The binder covers a patch of CoA pyrophosphatase from Cellvibrio where several strands, their neighbouring loops and a helix meet. Every structure and every change in binding described here is computed, and none has been measured.

The target's sequence is: MDSRARAAVILLLSRGDSPALLFTKRALHLRRHPGEVCFPGGMHEPQDLNLLATALREMEEEIGLPPDQVTVLGRLPDFHTRAGTEVASFVASMDASYPLVPCLSELDSVFWVPLALFENGLKVRVDHFEKGNHTYQIPVYHYQGYEIWGFTAAVTERFLKVVQQANLPK

The starting binder, a minibinder of 67 residues, is: DEEFYKFFLLFIGLKFNIPAEEVEELFEELYKKLSEKDFFERVFKIYKTAKTKEEFIEKLKELLKKV

A model of the two together, with the target as the first chain:
């Protein structure tokens, strides 16, 4: 039962006037989700004190970013993957100039997408799928040859809505 | 309720780059002591007017002392 499985991802936001969101592209040789665009993160493991620890451990392993280089700002409502895994999605800020060290055995690439670009031109379609008695609509984004879809796109869309609301004037 | 509180905490973090845990105790105490309407009116005013995270925290602490 997928409700037993727990995972965490971390949405890394660059500090400054023109924030960007960090994504990874999984290596093509991986058994699971080869070439898929994801946020840093992974499955909970027994040594993790909590799901934030999961996200930070996977972040350091995958892109060489130590936990003391980020400021954890909060957490989105939890998401479920198609397989039913519960995923905690943390939001943190970092200095975009910090020298990342991508784990090339796990990742093809790491890239930044400026948040402003999501406002126009990145969404190329909307995917529809059914789970239970619900129909879900998930955007698909394209950026510089990358495709952002599925769970990652759903989380991105929710985050973009939060950012839009946080920027509301007085 | 708790979902909206989490979003509001995230809004503050995004604006001021404040670690969620630094302000969470203050927000929780204020939310318990104020009506939902008063909490949002007063804290949102501080959110809109404060220019730095230090000013924001100071004004929250001042508000908590008054309630």
């Amino acid at each position: 039962m997928d409700s037993r499985a727990r995972a965490a991802v971390i949405l890394l936001l660059s500090r400054g006037d023109s924030p960007a969101l960090l994504f990874t592209k999984r290596a093509l040789h991986l058994r699971r989700h080869p070439g898929e665009v994801c946020f840093p993160g992974g499955m909970h493991e027994p040594q993790d004190l909590n799901l934030l620890a999961t996200a930070l451990r996977e972040m350091e392993e995958e892109i060489g970013l130590p936990p003391d280089q980020v400021t954890v700002l909060g957490r989105l409502p939890d998401f479920h993957t198609r397989a039913g895994t519960e995923v905690a999605s943390f939001v943190a800020s970092m200095d975009a100039s910090y020298p990342l060290v991508p784990c090339l055995s796990e990742l093809d690439s790491v890239f930044w997408v400026p948040l402003a670009l999501f406002e126009n031109g990145l969404k190329v379609r909307v995917d529809h799928f059914e789970k239970g008695n619900h129909t879900y609509q998930i955007p698909v984004y394209h950026y510089q040859g990358y495709e952002i879809w599925g769970f990652t796109a759903a989380v991105t869309e929710r985050f973009l809505k939060v950012v839009q609301q946080a920027n509301l004037p007085k | 309720d708790e979902e909206f509180y989490k979003f509001f905490l995230l809004f503050i973090g995004l604006k001021f780059n404040i670690p969620a845990e630094e302000v969470e105790e203050l927000f929780e105490e204020l939310y318990k002591k104020l009506s939902e309407k008063d909490f949002f009116e007063r804290v949102f005013k501080i959110y809109k007017t404060a220019k730095t995270k230090e000013e924001f925290i100071e004004k929250l602490k001042e508000l908590l002392k008054k309630v």

Each variant makes one replacement in the running best, which at first is the starting design.

Binder L10, in the first helix, packs against target L73, G74, V91 and V162. Is the L10->R variant predicted to bind at least as well as the running best? No, it falls short, and no reliable bound arrangement emerges. Leucine lies among nonpolar groups from the target's strands and helix, where arginine's charge would probably be buried without a partner.

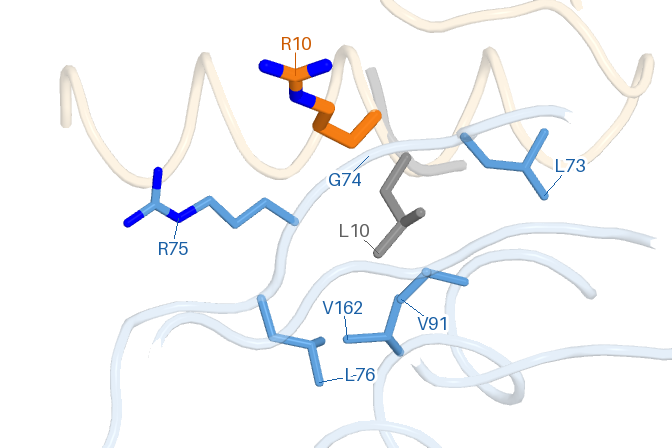
L10->R is laid onto the earlier design's pose near target L73, G74, V91 and V162, with the old side chain gray, the new one orange and target residues blue. Each close-up shows one of several predicted models, with close polar atoms joined by dashes; the discussion ignores those that don't recur across predictions.

Binder A20, in the second helix, makes a backbone-to-backbone hydrogen bond with target V72. Should the A20->Q variant bind worse than the running best? No, it should bind about the same, so alanine stays. Glutamine keeps the hydrogen bond, which needs only main-chain atoms, and its longer polar side chain appears to add nothing useful.

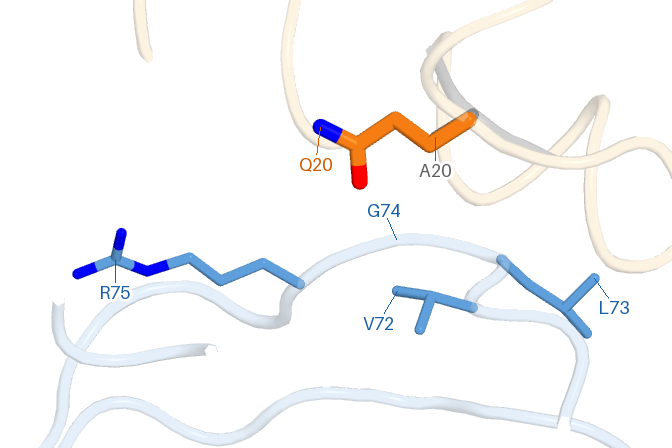
A20->Q is shown with target V72, L73, G74 and R75.

Binder P19, in the loop between the first two helices, rests against target T71. Can the P19->M variant out-bind the running best in the prediction? No, it does worse, and its position on the target becomes uncertain. Proline's ring restricts the backbone, so a flexible methionine may loosen the loop just ahead of the hydrogen bond made by binder residue 20.

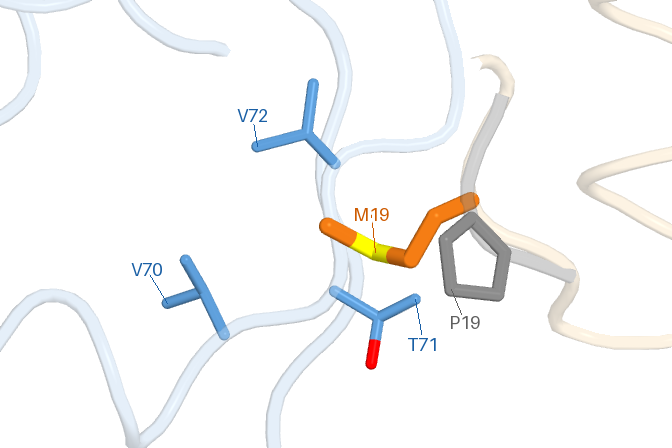
P19->M is laid onto the earlier design's pose beside target V70, T71 and V72.

How does L10->V, at the binder leucine that touches target L73, G74, V91 and V162, alter predicted recognition? Recognition worsens, with no dependable placement of the binder. Valine is still nonpolar, so that property alone seems insufficient. It is shorter than leucine and branches next to the backbone, which probably leaves the site underfilled and suits the helix less well.

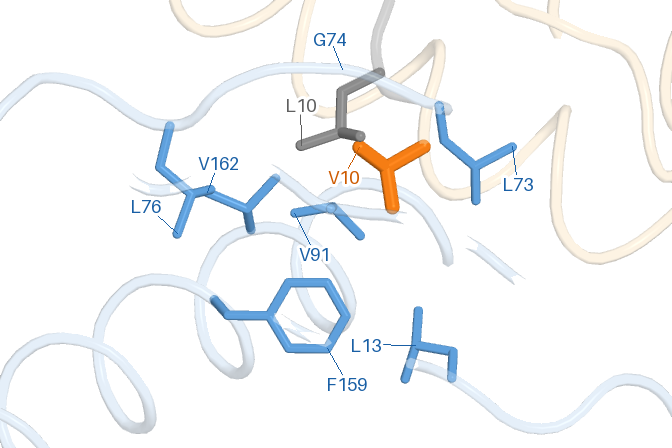
L10->V is shown among target L13, L73, G74, L76, V91, F159 and V162.

Binder Y47, in the third helix, forms a hydrogen bond to the backbone of target A166. Is predicted binding gained or reduced with Y47->T? Neither; it is about unchanged, and tyrosine stays. Threonine makes no lasting contact with the target, and binder F11 also loses its packing on target V162. The tyrosine's bond evidently contributes little, perhaps because water can replace it at the edge of the interface.

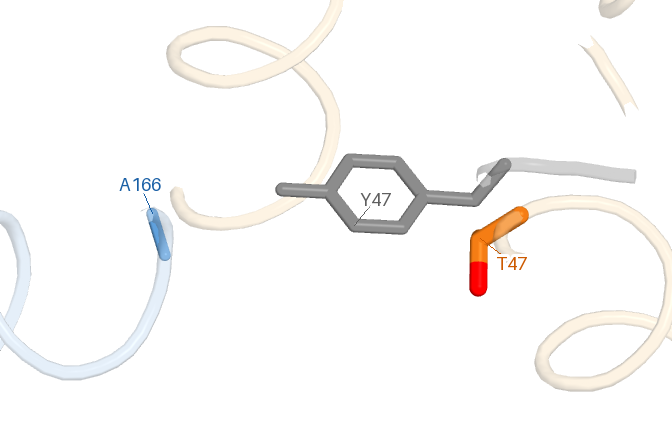
Y47->T is shown with target A166.

Does P19->S, replacing the binder proline that leans on target T71, enhance predicted binding? No, it reduces it, and the complex cannot be modelled with confidence. Serine is small and polar where methionine is long and nonpolar, yet both fare worse than proline. That points to something they both lack, most plausibly the ring that constrains the loop.

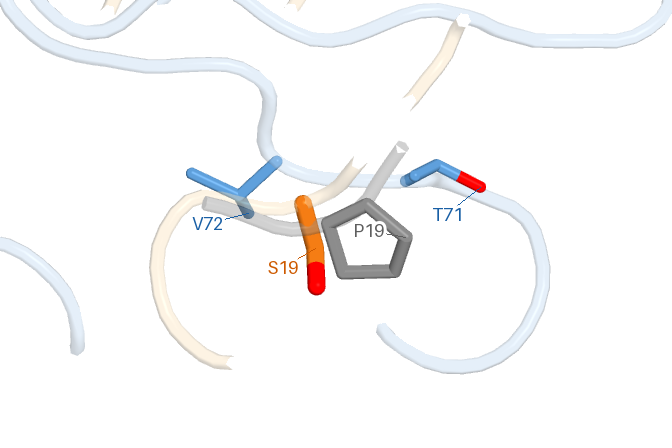
P19->S is shown next to target T71 and V72.

Binder L14, a turn along the first helix from L10, packs against target F159. Is the L14->V variant expected to be at least as good as the running best? No, it falls short and has no well-defined bound position. As at binder position 10, the shorter valine probably cannot reach far enough from the helix, here toward the target's aromatic ring.

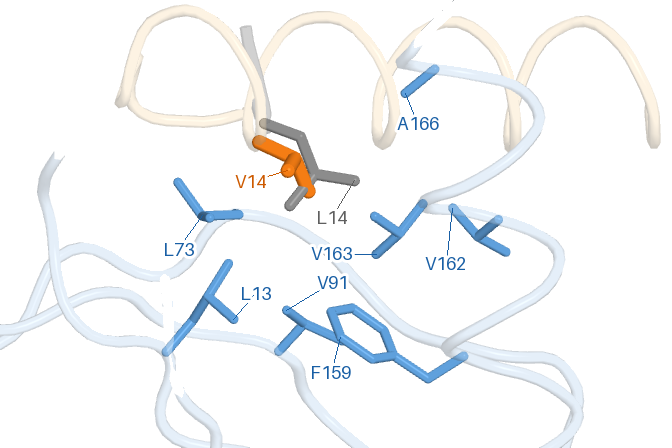
L14->V is shown with target L13, L73, V91, F159, V162, V163 and A166.

Should L10->F, which puts a ring in place of the binder leucine contacting target L73, G74, V91 and V162, make the binder bind worse? Yes, predicted binding is weaker than for the running best, and no trustworthy complex results. With both a smaller and a larger nonpolar side chain losing ground, the site seems to select for shape. A broad, rigid ring may not fit where leucine does.

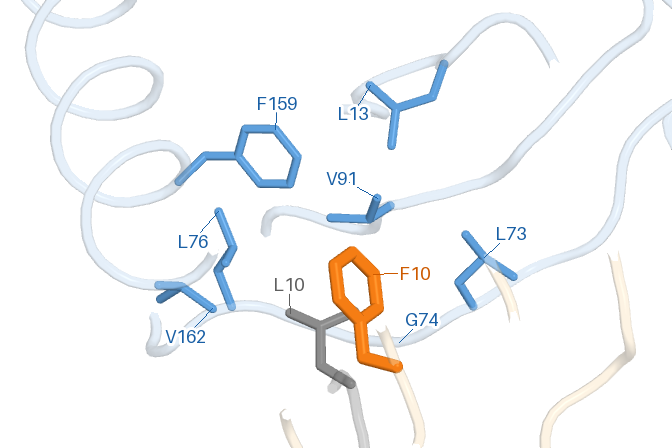
L10->F is shown among target L13, L73, G74, L76, V91, F159 and V162.

Binder I18, in the loop just before P19, only grazes target T71, V72 and L73. Can the I18->H variant be expected to out-bind the running best? No, it does worse, leaving the binder's placement in doubt. Such slight contacts do not explain the loss. Isoleucine may support the binder's own loop and helices in a way that the more polar histidine cannot.

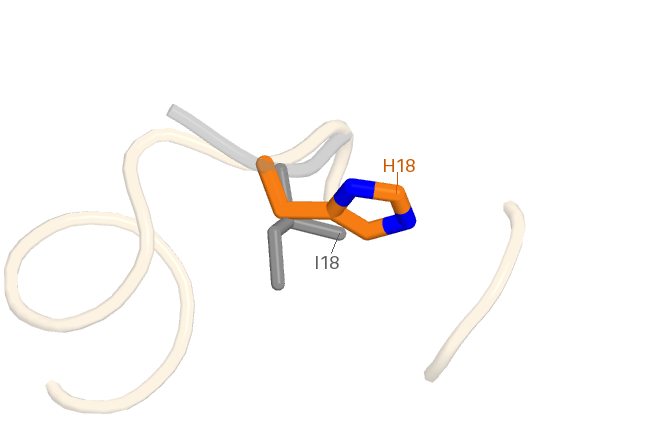
I18->H is shown with no target residue close enough to be drawn.

Binder F11, in the first helix, lies against V162, Q165 and A166 of the target's helix. How does F11->M alter modelled recognition? Recognition improves, and this variant becomes the running best. Methionine itself packs only on target Q165, but contacts shift elsewhere. Binder F7 trades target P77 for Q165, binder E3 takes up P77, and binder A20 gains packing on target L73. The slimmer, more flexible side chain may let the whole binder settle into a better position.

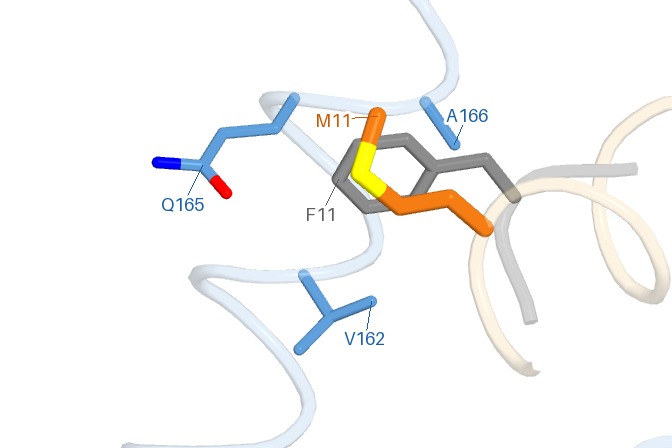
F11->M is shown with target V162, Q165 and A166.

Binder A20 now touches target L73 as well as making its backbone hydrogen bond with target V72. Is predicted binding gained or reduced with A20->V? It is gained, and valine joins M11 in the running best. The hydrogen bond remains, and the side chain packs along target V72, L73 and G74. A compact, branched, nonpolar group seems to cover this strand better than alanine. Glutamine brought no gain in the earlier design, which suggests that extra size alone is not enough.

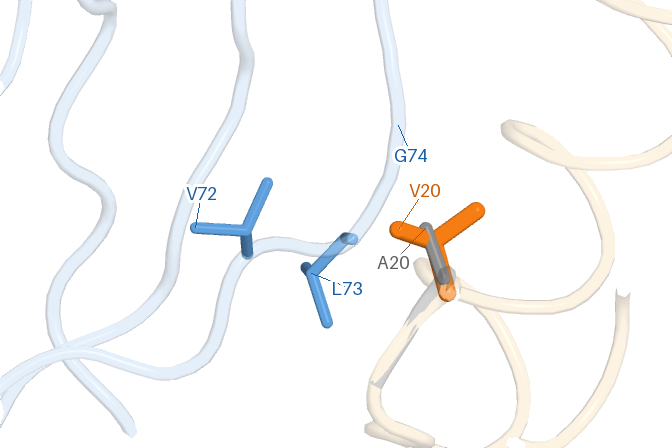
A20->V is shown against target V72, L73 and G74.

In the running best, binder F7 in the first helix packs against target R158, V162 and Q165. Does the F7->D variant enhance predicted binding? Yes, it does, and D7 is carried forward with M11 and V20. Aspartate forms a salt bridge with target R158 and still touches V162, though no longer Q165. Pairing with the arginine's positive charge apparently outweighs the packing lost with the ring.

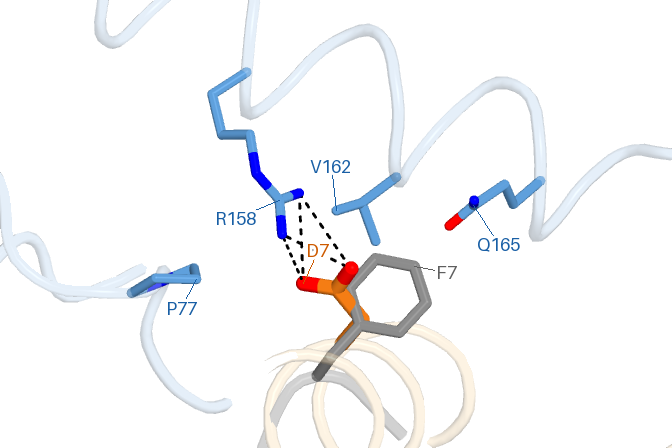
F7->D is shown with target P77, R158, V162 and Q165.

Binder K48, in the third helix, touches target K170 in the starting design but has no persistent contact in the running best. Is the K48->R variant predicted to bind at least as well? Yes, it roughly matches the running best, which keeps its lysine. Arginine packs against target K170, but a contact between two positively charged side chains, at the very end of the target chain, probably offers little.

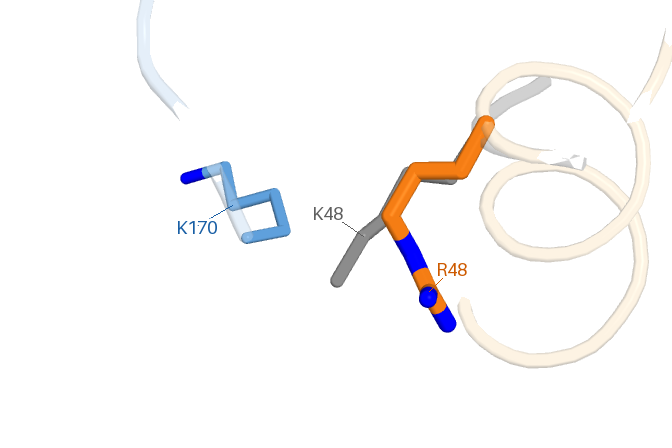
K48->R is shown with target K170.

Binder L10 now packs against target L76 in addition to L73, G74, V91 and V162. Should the L10->Y variant bind worse than the running best? Yes, it is predicted to be far worse, with no credible bound arrangement. Tyrosine brings phenylalanine's bulk plus a hydroxyl group that would need a partner. Together with the arginine, valine and phenylalanine results, this suggests a nonpolar site closely matched to leucine.

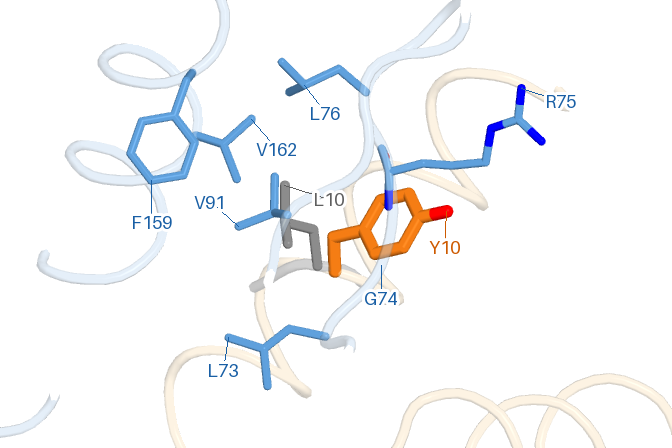
L10->Y is laid onto the earlier design's pose among target L73, G74, R75, L76, V91, F159 and V162.

Binder P19 still rests on target T71. Can the P19->I variant out-bind the running best in the prediction? No, it falls far short. Isoleucine only brushes target T71 and V72, and the neighbouring binder V20 loses its packing on target G74. This fits the idea drawn from methionine and serine, that proline shapes the loop and so holds the next residue against the target's strand.

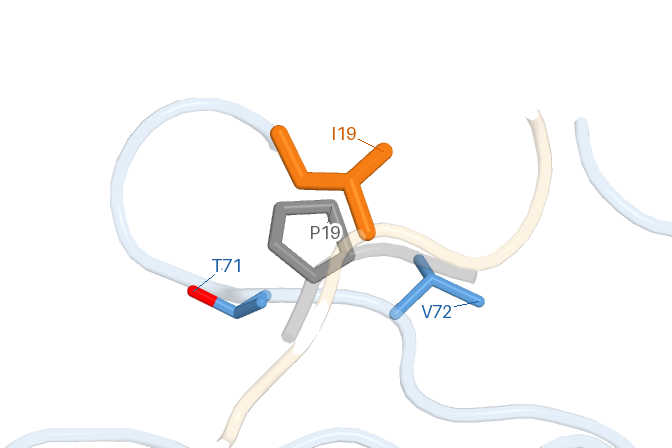
P19->I is shown beside target T71 and V72.

Binder E29, in the second helix, has no regular contact with the target. How does E29->I alter predicted recognition? Recognition is essentially unchanged, and glutamate stays. Isoleucine makes no lasting contact either, so the position probably lies too far from the interface for its charge to matter much.

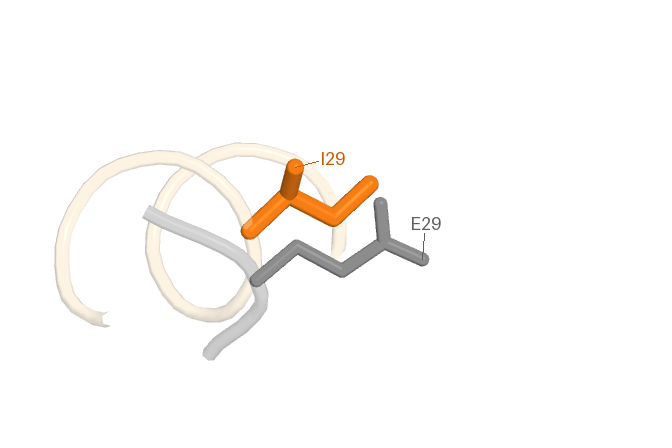
E29->I is shown with no target residue near enough to be drawn.

The best design overall is F7->D + F11->M + A20->V. It is predicted to bind far better than the starting design, and its interface is modelled with confidence.

Its sequence is: DEEFYKDFLLMIGLKFNIPVEEVEELFEELYKKLSEKDFFERVFKIYKTAKTKEEFIEKLKELLKKV

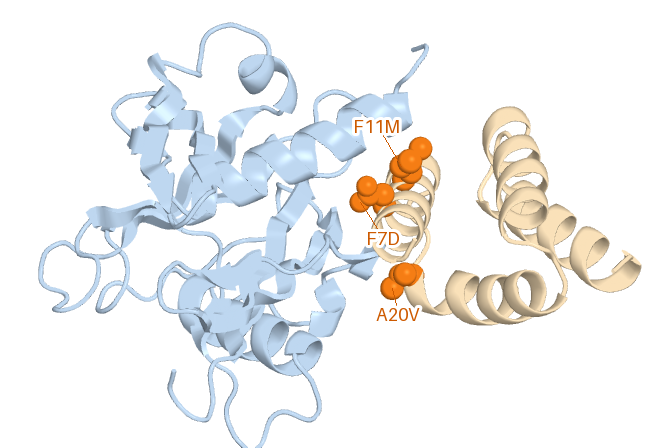
The whole final complex is shown with the target pale blue, the binder pale orange and the side chains that differ from the start as orange spheres.

The predictions favor a binder whose first helix lays leucines into the target's nonpolar patch, with L10 against target L73, G74, L76, V91 and V162, and L14 against target F159 and V163. Around these, they prefer a flexible methionine at binder position 11, on target Q165 and A166, and an aspartate at position 7 to pair with target R158. Along the target's strand, they favor binder I18 and P19 left in place, followed by a valine that packs on target V72, L73 and G74 while keeping the backbone hydrogen bond. Binder N17 also hydrogen-bonds to target S93, and binder K6 sits near the like charge of target R75, but neither is tested.

The changes to avoid, by these predictions, are positively charged, shorter or aromatic side chains at binder position 10, valine at 14, histidine at 18 and loss of the proline at 19. The replacements tried at binder positions 29, 47 and 48 make little computed difference.